# Editing a nanobody against a bacterial DinB family protein

The target, a DinB family protein: MNELASHLKQIQRAFEGEAWHGPSLMEALDGVDCHMAKRHHVQGVHSIWEIALHTVAWKRAVTHWLESREFTVDEADNFPKPEEGDDAEWEHVLNALRVAQAELLAVVARLTNEKLYQSPPGRETVYSDYLFGIVHHDLYHAGQISLLKKAAQVEFSGGGIK

The starting nanobody: QVQLVESGGGLVQAGGSLRLSCAASGSRIYVADVGWYRQAPGKQRELVAAILIGGIIEYADSVKGRFTISRDNAKNTVYLQMNSLKPGDTAVYYCNLYRFPTKGTEDYWGQGTQVTVSS

Here is the predicted structure of the unmutated complex.
């Protein structure tokens, strides 16, 4: 199995499943509705909605780096706050995440094994490190989402700890 | 049902500034990719600037350092501040909204606003 094929497999598993350690990003998001997603269930911690938008952004950022496309990130929008979001907008976020994943996989599939240890123009980080990074990023946030989902379910039940 | 209305175009001397606005209705801009494209006579439509869902911002090489894209989510409006305008910036400028419904993707375009830069 070549190294690129291993990266592709891990990027796919971290997103769709089955991740080795626990739920993948999309498995963690399963059963999350707009109400659960937009609330700040833990004071000082991002909502599930904000985390989901952040993951869209960073998949797109890695895709840009892999294509040597220049971009900036608006720091105010790195965790956008959708105060008035509804069910339709939440589904749009989930689909944007699926589209970002598909675009990333397409770009990664066009890399060669020789390129994995090269860097995008003007950067020192090698392509393989970006590919490891996006796997880690998905699983890191899947863990956060899983905890927030538990916190939200306790609140929603109305009978739990307040 | 999604509608995009551009404004702010016009005639300006080289070295001048204009600010374009794109007011969106029927869709929230913060869950979409939004951008400005332009088309000069006899040329293909080209990307000028985009602000993507999650805050990724990109510019065409020809406008970097001179143009700034921004958005106001409360007004559901995207802006393009154009400084140090050159005759080569003369074009019809179009707002685009690229939407992520439950399935597939959707593209919406405004009617365009003319920008003319005279020497």
């Amino acid at each position: 199995m070549n190294e690129l094929a291993s990266h592709l497999k891990q990027i796919q598993r971290a997103f769709e499943g089955e991740a080795w350690h626990g739920p993948s990003l999309m498995e963690a998001l399963d059963g999350v509705d707009c109400h659960m997603a937009k609330r700040h269930h833990v004071q000082g911690v991002h909502s599930i909605w904000e985390i989901a938008l952040h993951t869209v952004a960073w998949k797109r950022a890695v895709t840009h780096w892999l294509e040597s496309r220049e971009f900036t990130v608006d720091e105010a929008d790195n965790f956008p706050k959708p105060e008035e979001g509804d069910d339709a907008e939440w589904e749009h976020v989930l689909n944007a995440l699926r589209v970002a994943q598909a675009e990333l996989l397409a770009v990664v599939a066009r890399l060669t094994n020789e390129k994995l240890y090269q860097s995008p123009p003007g950067r020192e980080t090698v392509y393989s490190d970006y590919l490891f990074g996006i796997v880690h990023h998905d699983l890191y946030h899947a863990g956060q989402i899983s905890l927030l989902k538990k916190a939200a379910q306790v609140e929603f039940s109305g009978g739990g700890i307040k | 049902q999604v509608q995009l209305v551009e404004s702010g175009g016009g005639l300006v001397q080289a070295g001048g500034s204009l600010r374009l606005s794109c007011a969106a209705s029927g869709s929230r801009i913060y869950v979409a990719d939004v951008g400005w494209y332009r088309q000069a006579p006899g040329k293909q439509r080209e990307l000028v600037a985009a602000i993507l869902i999650g805050g990724i911002i990109e510019y065409a090489d020809s406008v970097k350092g001179r143009f700034t894209i921004s958005r106001d989510n409360a007004k559901n409006t995207v802006y393009l501040q154009m400084n140090s305008l050159k005759p080569g910036d003369t074009a019809v400028y179009y707002c685009n909204l690229y939407r992520f419904p439950t399935k597939g993707t959707e593209d919406y375009w405004g009617q365009g606003t003319q920008v003319t830069v005279s020497s």

The site combined helical surfaces of the target, including Leu53, Ala57, Arg60, Ala61 and the stretch from Glu89 to Glu103, with its loop residues between Arg69 and Glu84. The nanobody's CDR2 lay along that loop, hydrogen-bonded backbone to backbone, while CDR1 met target Glu89 and CDR3 met target Asn95.

All structures here were computed, so every effect on binding is a prediction, not a measurement. Numbering is sequential along each chain, with no antibody scheme. Every edit was in the nanobody, and each mutant was compared with the current lead, initially the starting sequence.

## Asparagine in place of Gly54, glycine of Ile56, leucine of Ile57, arginine of Gly104

Together these edits were predicted to be severely damaging, and no reliable pose emerged. Ile56 had packed against target Ala57, Ala61 and Phe71, which glycine has no side chain to do, but the loss could not be assigned to one edit.

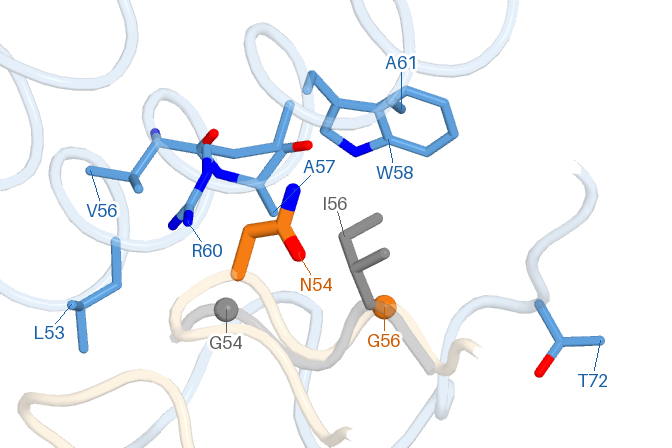
Gly56 and Asn54 overlaid on the earlier pose near target Leu53, Ala57 and Ala61, with old side chains gray, new ones orange and target residues blue. Dashes in these pictures mark polar contacts in a single prediction; the text goes by what most predictions agree on, which may be fewer bonds.

## Aspartate in place of Ile51, valine of Ile56, alanine of Glu58 and of Gly104

The modelled interface deteriorated sharply, leaving the mutant's placement uncertain. Glu58 had made a hydrogen bond to target His64 and a salt bridge to target Arg69. Alanine can make neither, one possible cause among several.

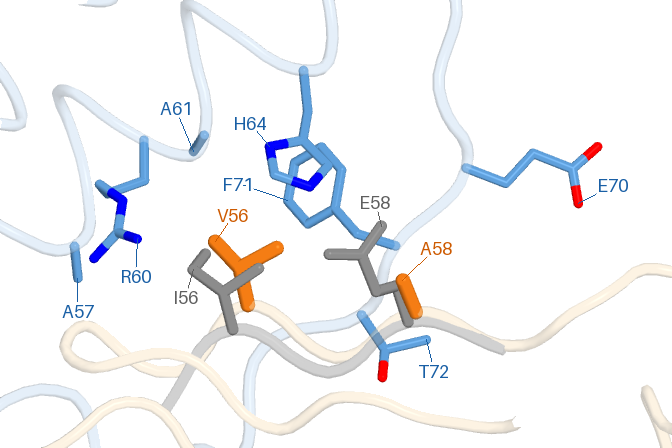
Val56 and Ala58 overlaid on the earlier pose near target Ala61, His64 and Phe71.

## Histidine in place of Gly55

Histidine here was predicted to be highly damaging. Gly55 had hydrogen-bonded to the backbone of target Asp74, whereas His55 bonded to target Glu83 in a shifted pose. Despite some new contacts, nanobody Arg28 lost its packing on target Glu89, and Tyr30 its hydrogen bond to that residue. Glycine permits unusual backbone angles, which this turn may need.

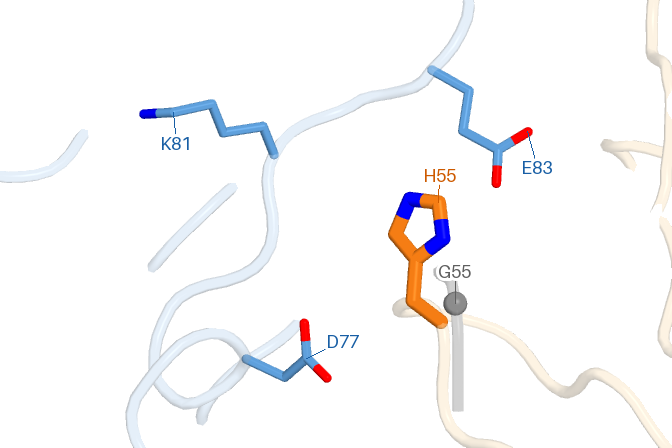
His55 near target Asp77, Lys81 and Glu83, with the old binder overlaid on the new pose.

## Tryptophan in place of Ile56

With tryptophan, the modelled interface deteriorated. The ring kept target Ala57 and Ala61 and reached target Trp58 and Val73, but gave up Phe71. Neighbouring Gly55 lost its backbone bond to target Asp74, suggesting that the bulk disturbed the pairing of the loops.

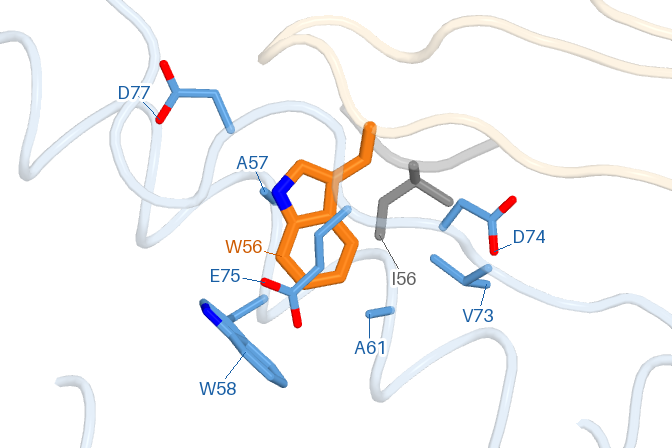
Trp56 near target Ala57, Trp58, Ala61 and Val73.

## Leucine in place of Tyr30, phenylalanine of Ile56 and of Gly104, glutamate of Phe100

This combination was predicted to be very damaging and gave no dependable pose. It removed the hydroxyl with which Tyr30 could bond to target Glu89, and put a charge where Phe100 had covered target Ala96 and Val99. Either might have contributed.

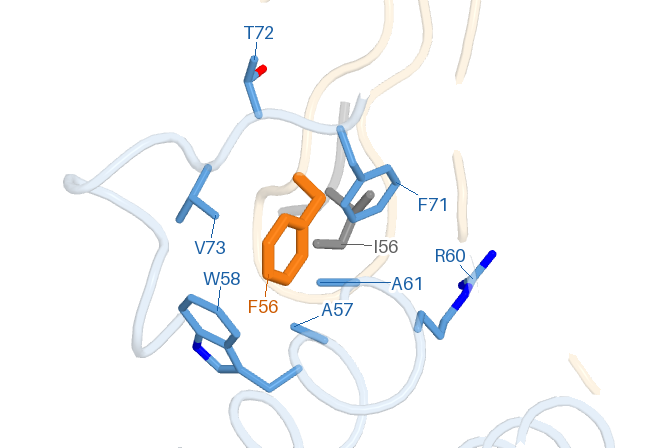
Phe56 near target Ala57, Ala61 and Phe71.

## Isoleucine in place of Gly54

The modelled interface deteriorated drastically on this single edit, and the nanobody could not be placed with confidence. Gly54 had only grazed target Leu53, Ala57, Asp77, Asn78 and Pro80. Light contact need not mean spare room: a branched side chain probably crowded this spot or strained the turn.

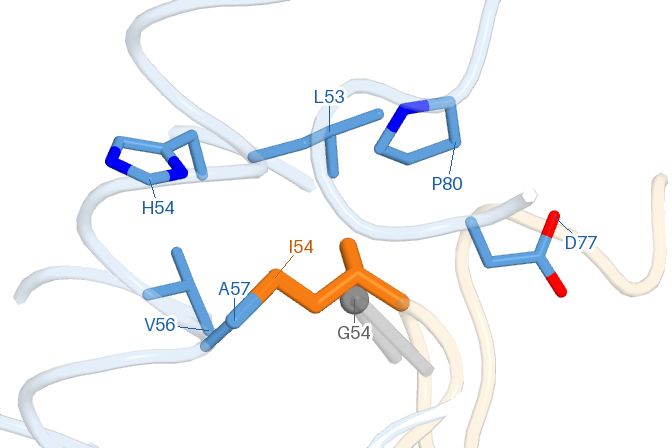
Ile54 near target Leu53, Ala57, Asp77 and Pro80.

## Asparagine in place of Val31, glutamate of Asp33, histidine of Pro101, glutamine of Gly104

The mutant's modelled interface deteriorated greatly, with no trustworthy pose. Val31 had packed against target Glu89, His92 and Val93, and Asp33 had paired with target Arg60. The backbones of Pro101 and Gly104 had both bonded to target Asn95. Which disturbance mattered was unresolved.

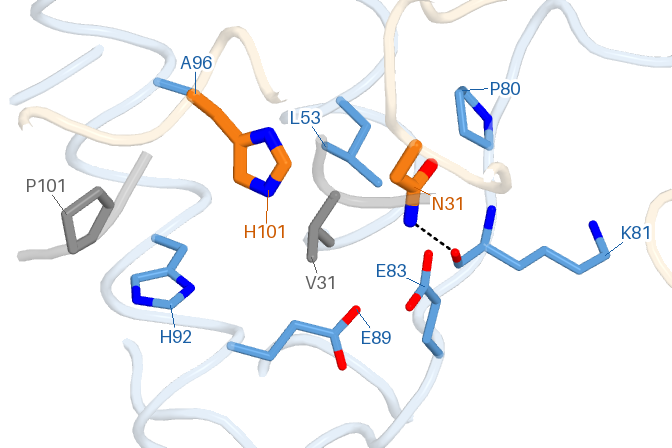
Asn31 and His101 with target Leu53, Glu89, His92 and Ala96.

## Tyrosine in place of Gly55

Tyrosine was predicted to be damaging. It hydrogen-bonded to target His54 and the backbone of Ala76, and packed on target His54, Glu75 and Phe79. However, the backbone bond to target Asp74 disappeared, as did the salt bridge from nanobody Arg71 to target Asp77. As with histidine, new contacts apparently could not replace the original pairing.

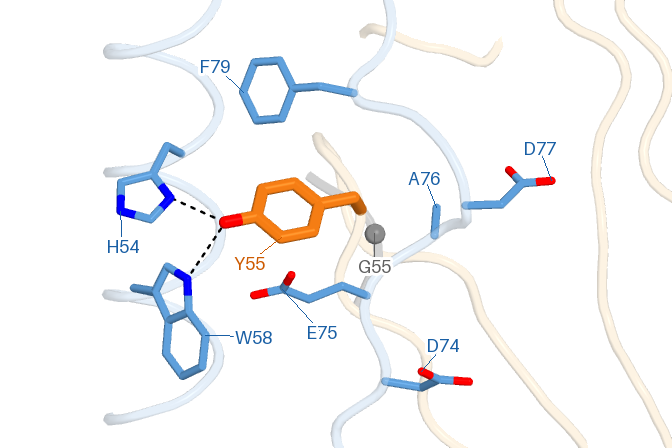
Tyr55 near target His54, Asp74, Ala76 and Phe79.

## Threonine in place of Phe100

The modelled interface deteriorated with threonine. Like phenylalanine, it touched target Asn95, Ala96 and Val99, and it added a backbone bond to target His92. Elsewhere, hydrogen bonds from Tyr30 to target Glu89 and from Gly104 to target Asn95 were lost. A small polar residue probably covered this nonpolar patch less well.

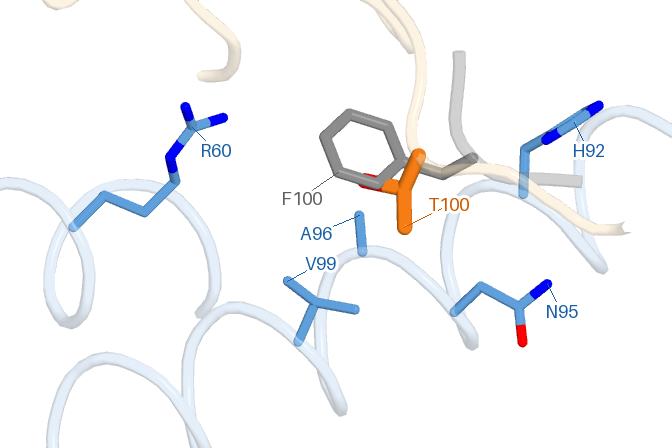
Thr100 near target His92, Asn95, Ala96 and Val99.

## Tryptophan in place of Asp33 and of Ile53, histidine of Gly54 and of Arg99

These edits were predicted to be severely damaging, and no convincing pose was found. They removed the charge facing target Arg60, enlarged the residue packed against target Leu53 and Ala96, and again replaced Gly54. Crowding was plausible but unproven.

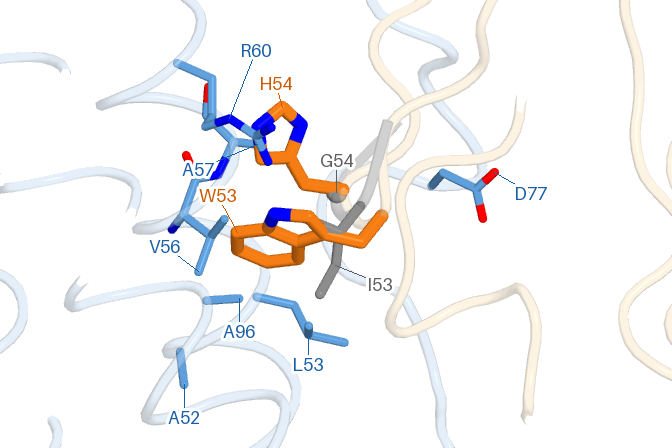
Trp53 and His54 overlaid on the earlier pose near target Leu53, Val56 and Ala57.

## Tryptophan in place of Ile56, aspartate of Glu58, methionine of Phe100, serine of Pro101

Here the modelled interface deteriorated steeply, and the pose was unreliable. Tryptophan alone had cost less, so the other edits probably added harm. Aspartate, for instance, keeps the charge of Glu58 but may not reach target His64 and Arg69.

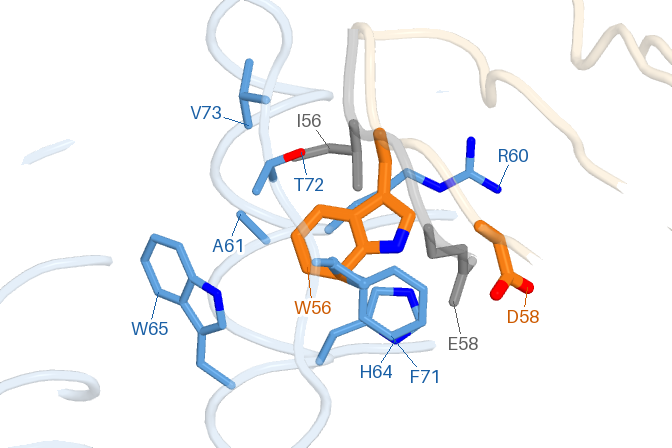
Trp56 and Asp58 near target Ala61, His64 and Phe71.

## Lysine in place of Arg28, valine of Ile53, leucine of Ile56, glutamate of Arg99

The modelled interface improved, and this mutant became the current lead. Lys28 kept the packing on target Glu89 and added a salt bridge to target Glu84. Val53 traded target Leu53 for Val56 while keeping Ala96, and Glu99 touched target His92 as arginine had.

Leu56 retained isoleucine's partners and added target Arg60, His64 and Val73, perhaps because leucine branches farther from the backbone. Nanobody Tyr30 also gained contact with target Glu83. All four edits were carried forward, and none could be credited alone.

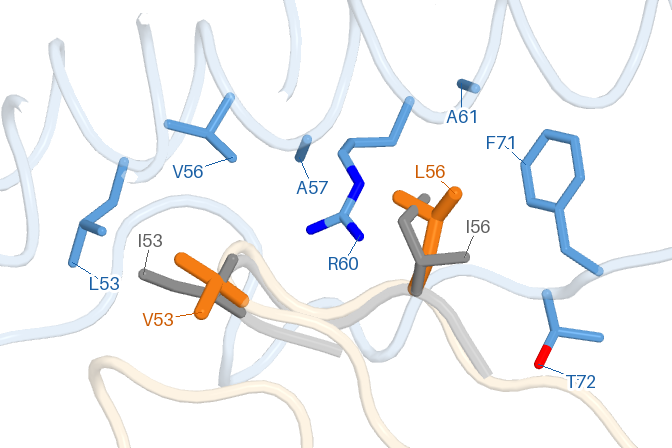
Leu56 and Val53 near target Leu53, Val56, Ala57, Ala61 and Phe71.

## Tryptophan in place of Tyr30, arginine of Leu56, aspartate of Glu58 and of Phe100

This mutant was predicted to be highly damaging, with no credible pose. It put charges on two largely nonpolar contacts, and Arg56 might have been repelled by target Arg60. The separate effects remained unknown.

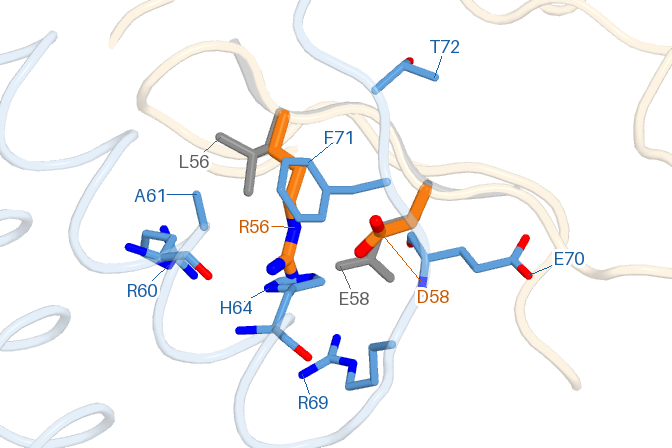
Arg56 and Asp58 overlaid on the earlier pose near target Arg60, His64 and Arg69.

## Isoleucine in place of Val31

Isoleucine was predicted to be advantageous and was kept in the current lead. Val31 had by now packed only on target His92, while Ile31 also reached target Leu53 and Glu89. Nanobody Tyr30 and Val53 gained packing on target Leu53 too, so the added carbon seemed to complete a hydrophobic cluster. Glu99 lost touch with target His92, but nanobody Asp61 no longer lay close to the like charge of target Glu70.

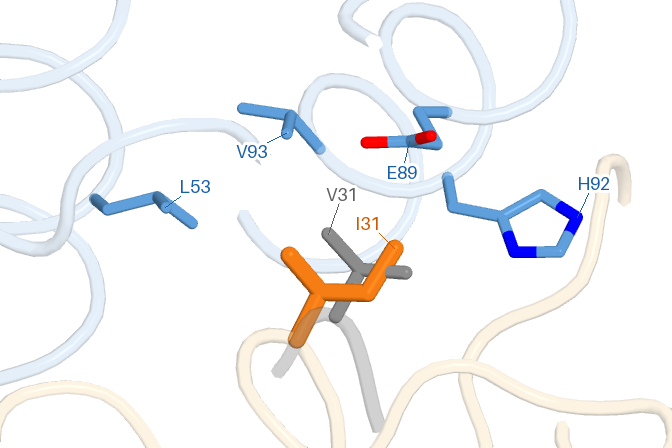
Ile31 near target Leu53, Glu89, His92 and Val93.

## Arginine in place of Phe100

With arginine, the modelled interface deteriorated. It kept the packing on target Ala96 and Val99 and formed a salt bridge with target Glu103. However, it lost the backbone bond Phe100 now made to target His92 and brought positive charge beside target Arg60. Like threonine, it suggested that this patch prefers a nonpolar partner.

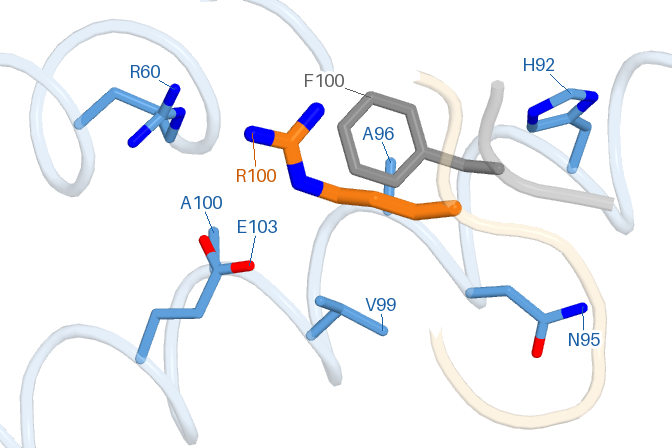
Arg100 near target Arg60, Ala96, Val99 and Glu103.

## Threonine in place of Leu56 and of Pro101, serine of Tyr98, leucine of Phe100

A large deterioration of the modelled interface followed, without a secure pose. Tyr98 had hydrogen-bonded to target Glu103, probably beyond serine's reach, and both Leu56 and Phe100 gave way to smaller side chains. No single cause could be separated.

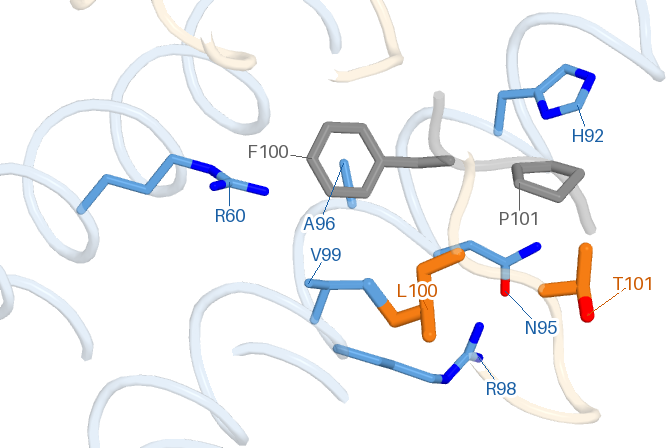
Leu100 and Thr101 near target His92, Asn95, Ala96 and Val99.

## Leucine in place of Tyr30

On its own, leucine was predicted to be severely damaging. Tyr30 had packed on target Leu53, Lys81, Pro82, Glu83 and Glu89 and hydrogen-bonded to Glu89. Leu30 touched only target Leu53, Pro80 and Pro82. Nanobody Ile31 and Val53 also lost their packing on target Leu53, and a new salt bridge from Lys28 to target Glu89 did not compensate. The tyrosine apparently helped organize the whole cluster.

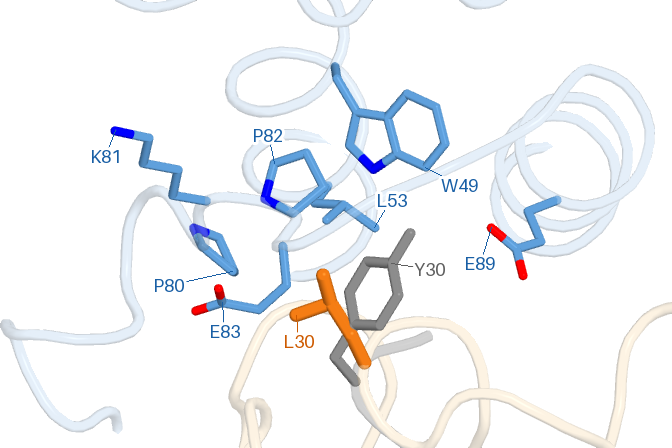
Leu30 near target Leu53, Pro80, Pro82 and Glu89.

## The final design

The best design overall: QVQLVESGGGLVQAGGSLRLSCAASGSKIYIADVGWYRQAPGKQRELVAAILVGGLIEYADSVKGRFTISRDNAKNTVYLQMNSLKPGDTAVYYCNLYEFPTKGTEDYWGQGTQVTVSS

It carried Lys28, Ile31, Val53, Leu56 and Glu99. Its modelled interface was confidently placed and greatly improved over the start.

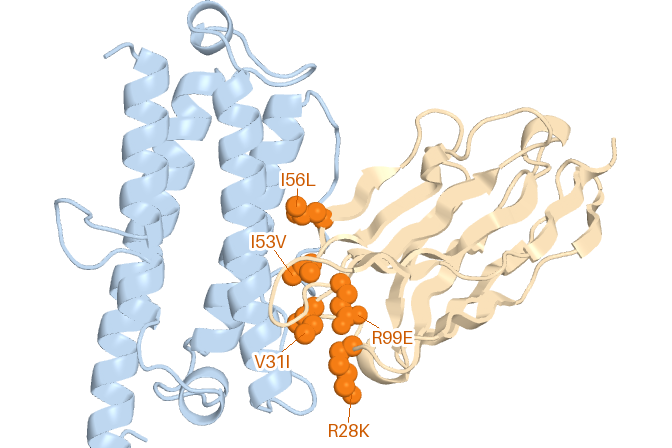
The final complex, with the target pale blue, the nanobody pale orange and side chains that differ from the start as orange spheres.

## What this target wants from a binder

The predictions favored a nonpolar cluster around target Leu53, built from nanobody Tyr30, Ile31 and a modest aliphatic residue at 53, with the tyrosine also bonding to target Glu89. They favored a medium aliphatic side chain at nanobody position 56, against target Ala57, Ala61 and Phe71, and phenylalanine at 100, over target Ala96 and Val99.

In CDR2 they favored glycines at 54 and 55, with Gly55 and Ile57 pairing with the backbone of target Asp74 and Thr72. The best model also held salt bridges from nanobody Lys28, Asp33, Glu58, Lys64 and Arg71 to target Glu84, Arg60, Arg69, Glu70 and Asp77 respectively, though none was tested alone.

The models argued against bulky replacements for the two glycines, tryptophan at 56, leucine at 30, and polar or positive side chains at 100. New contacts were not predicted to help when they cost the backbone pairing or the central packing.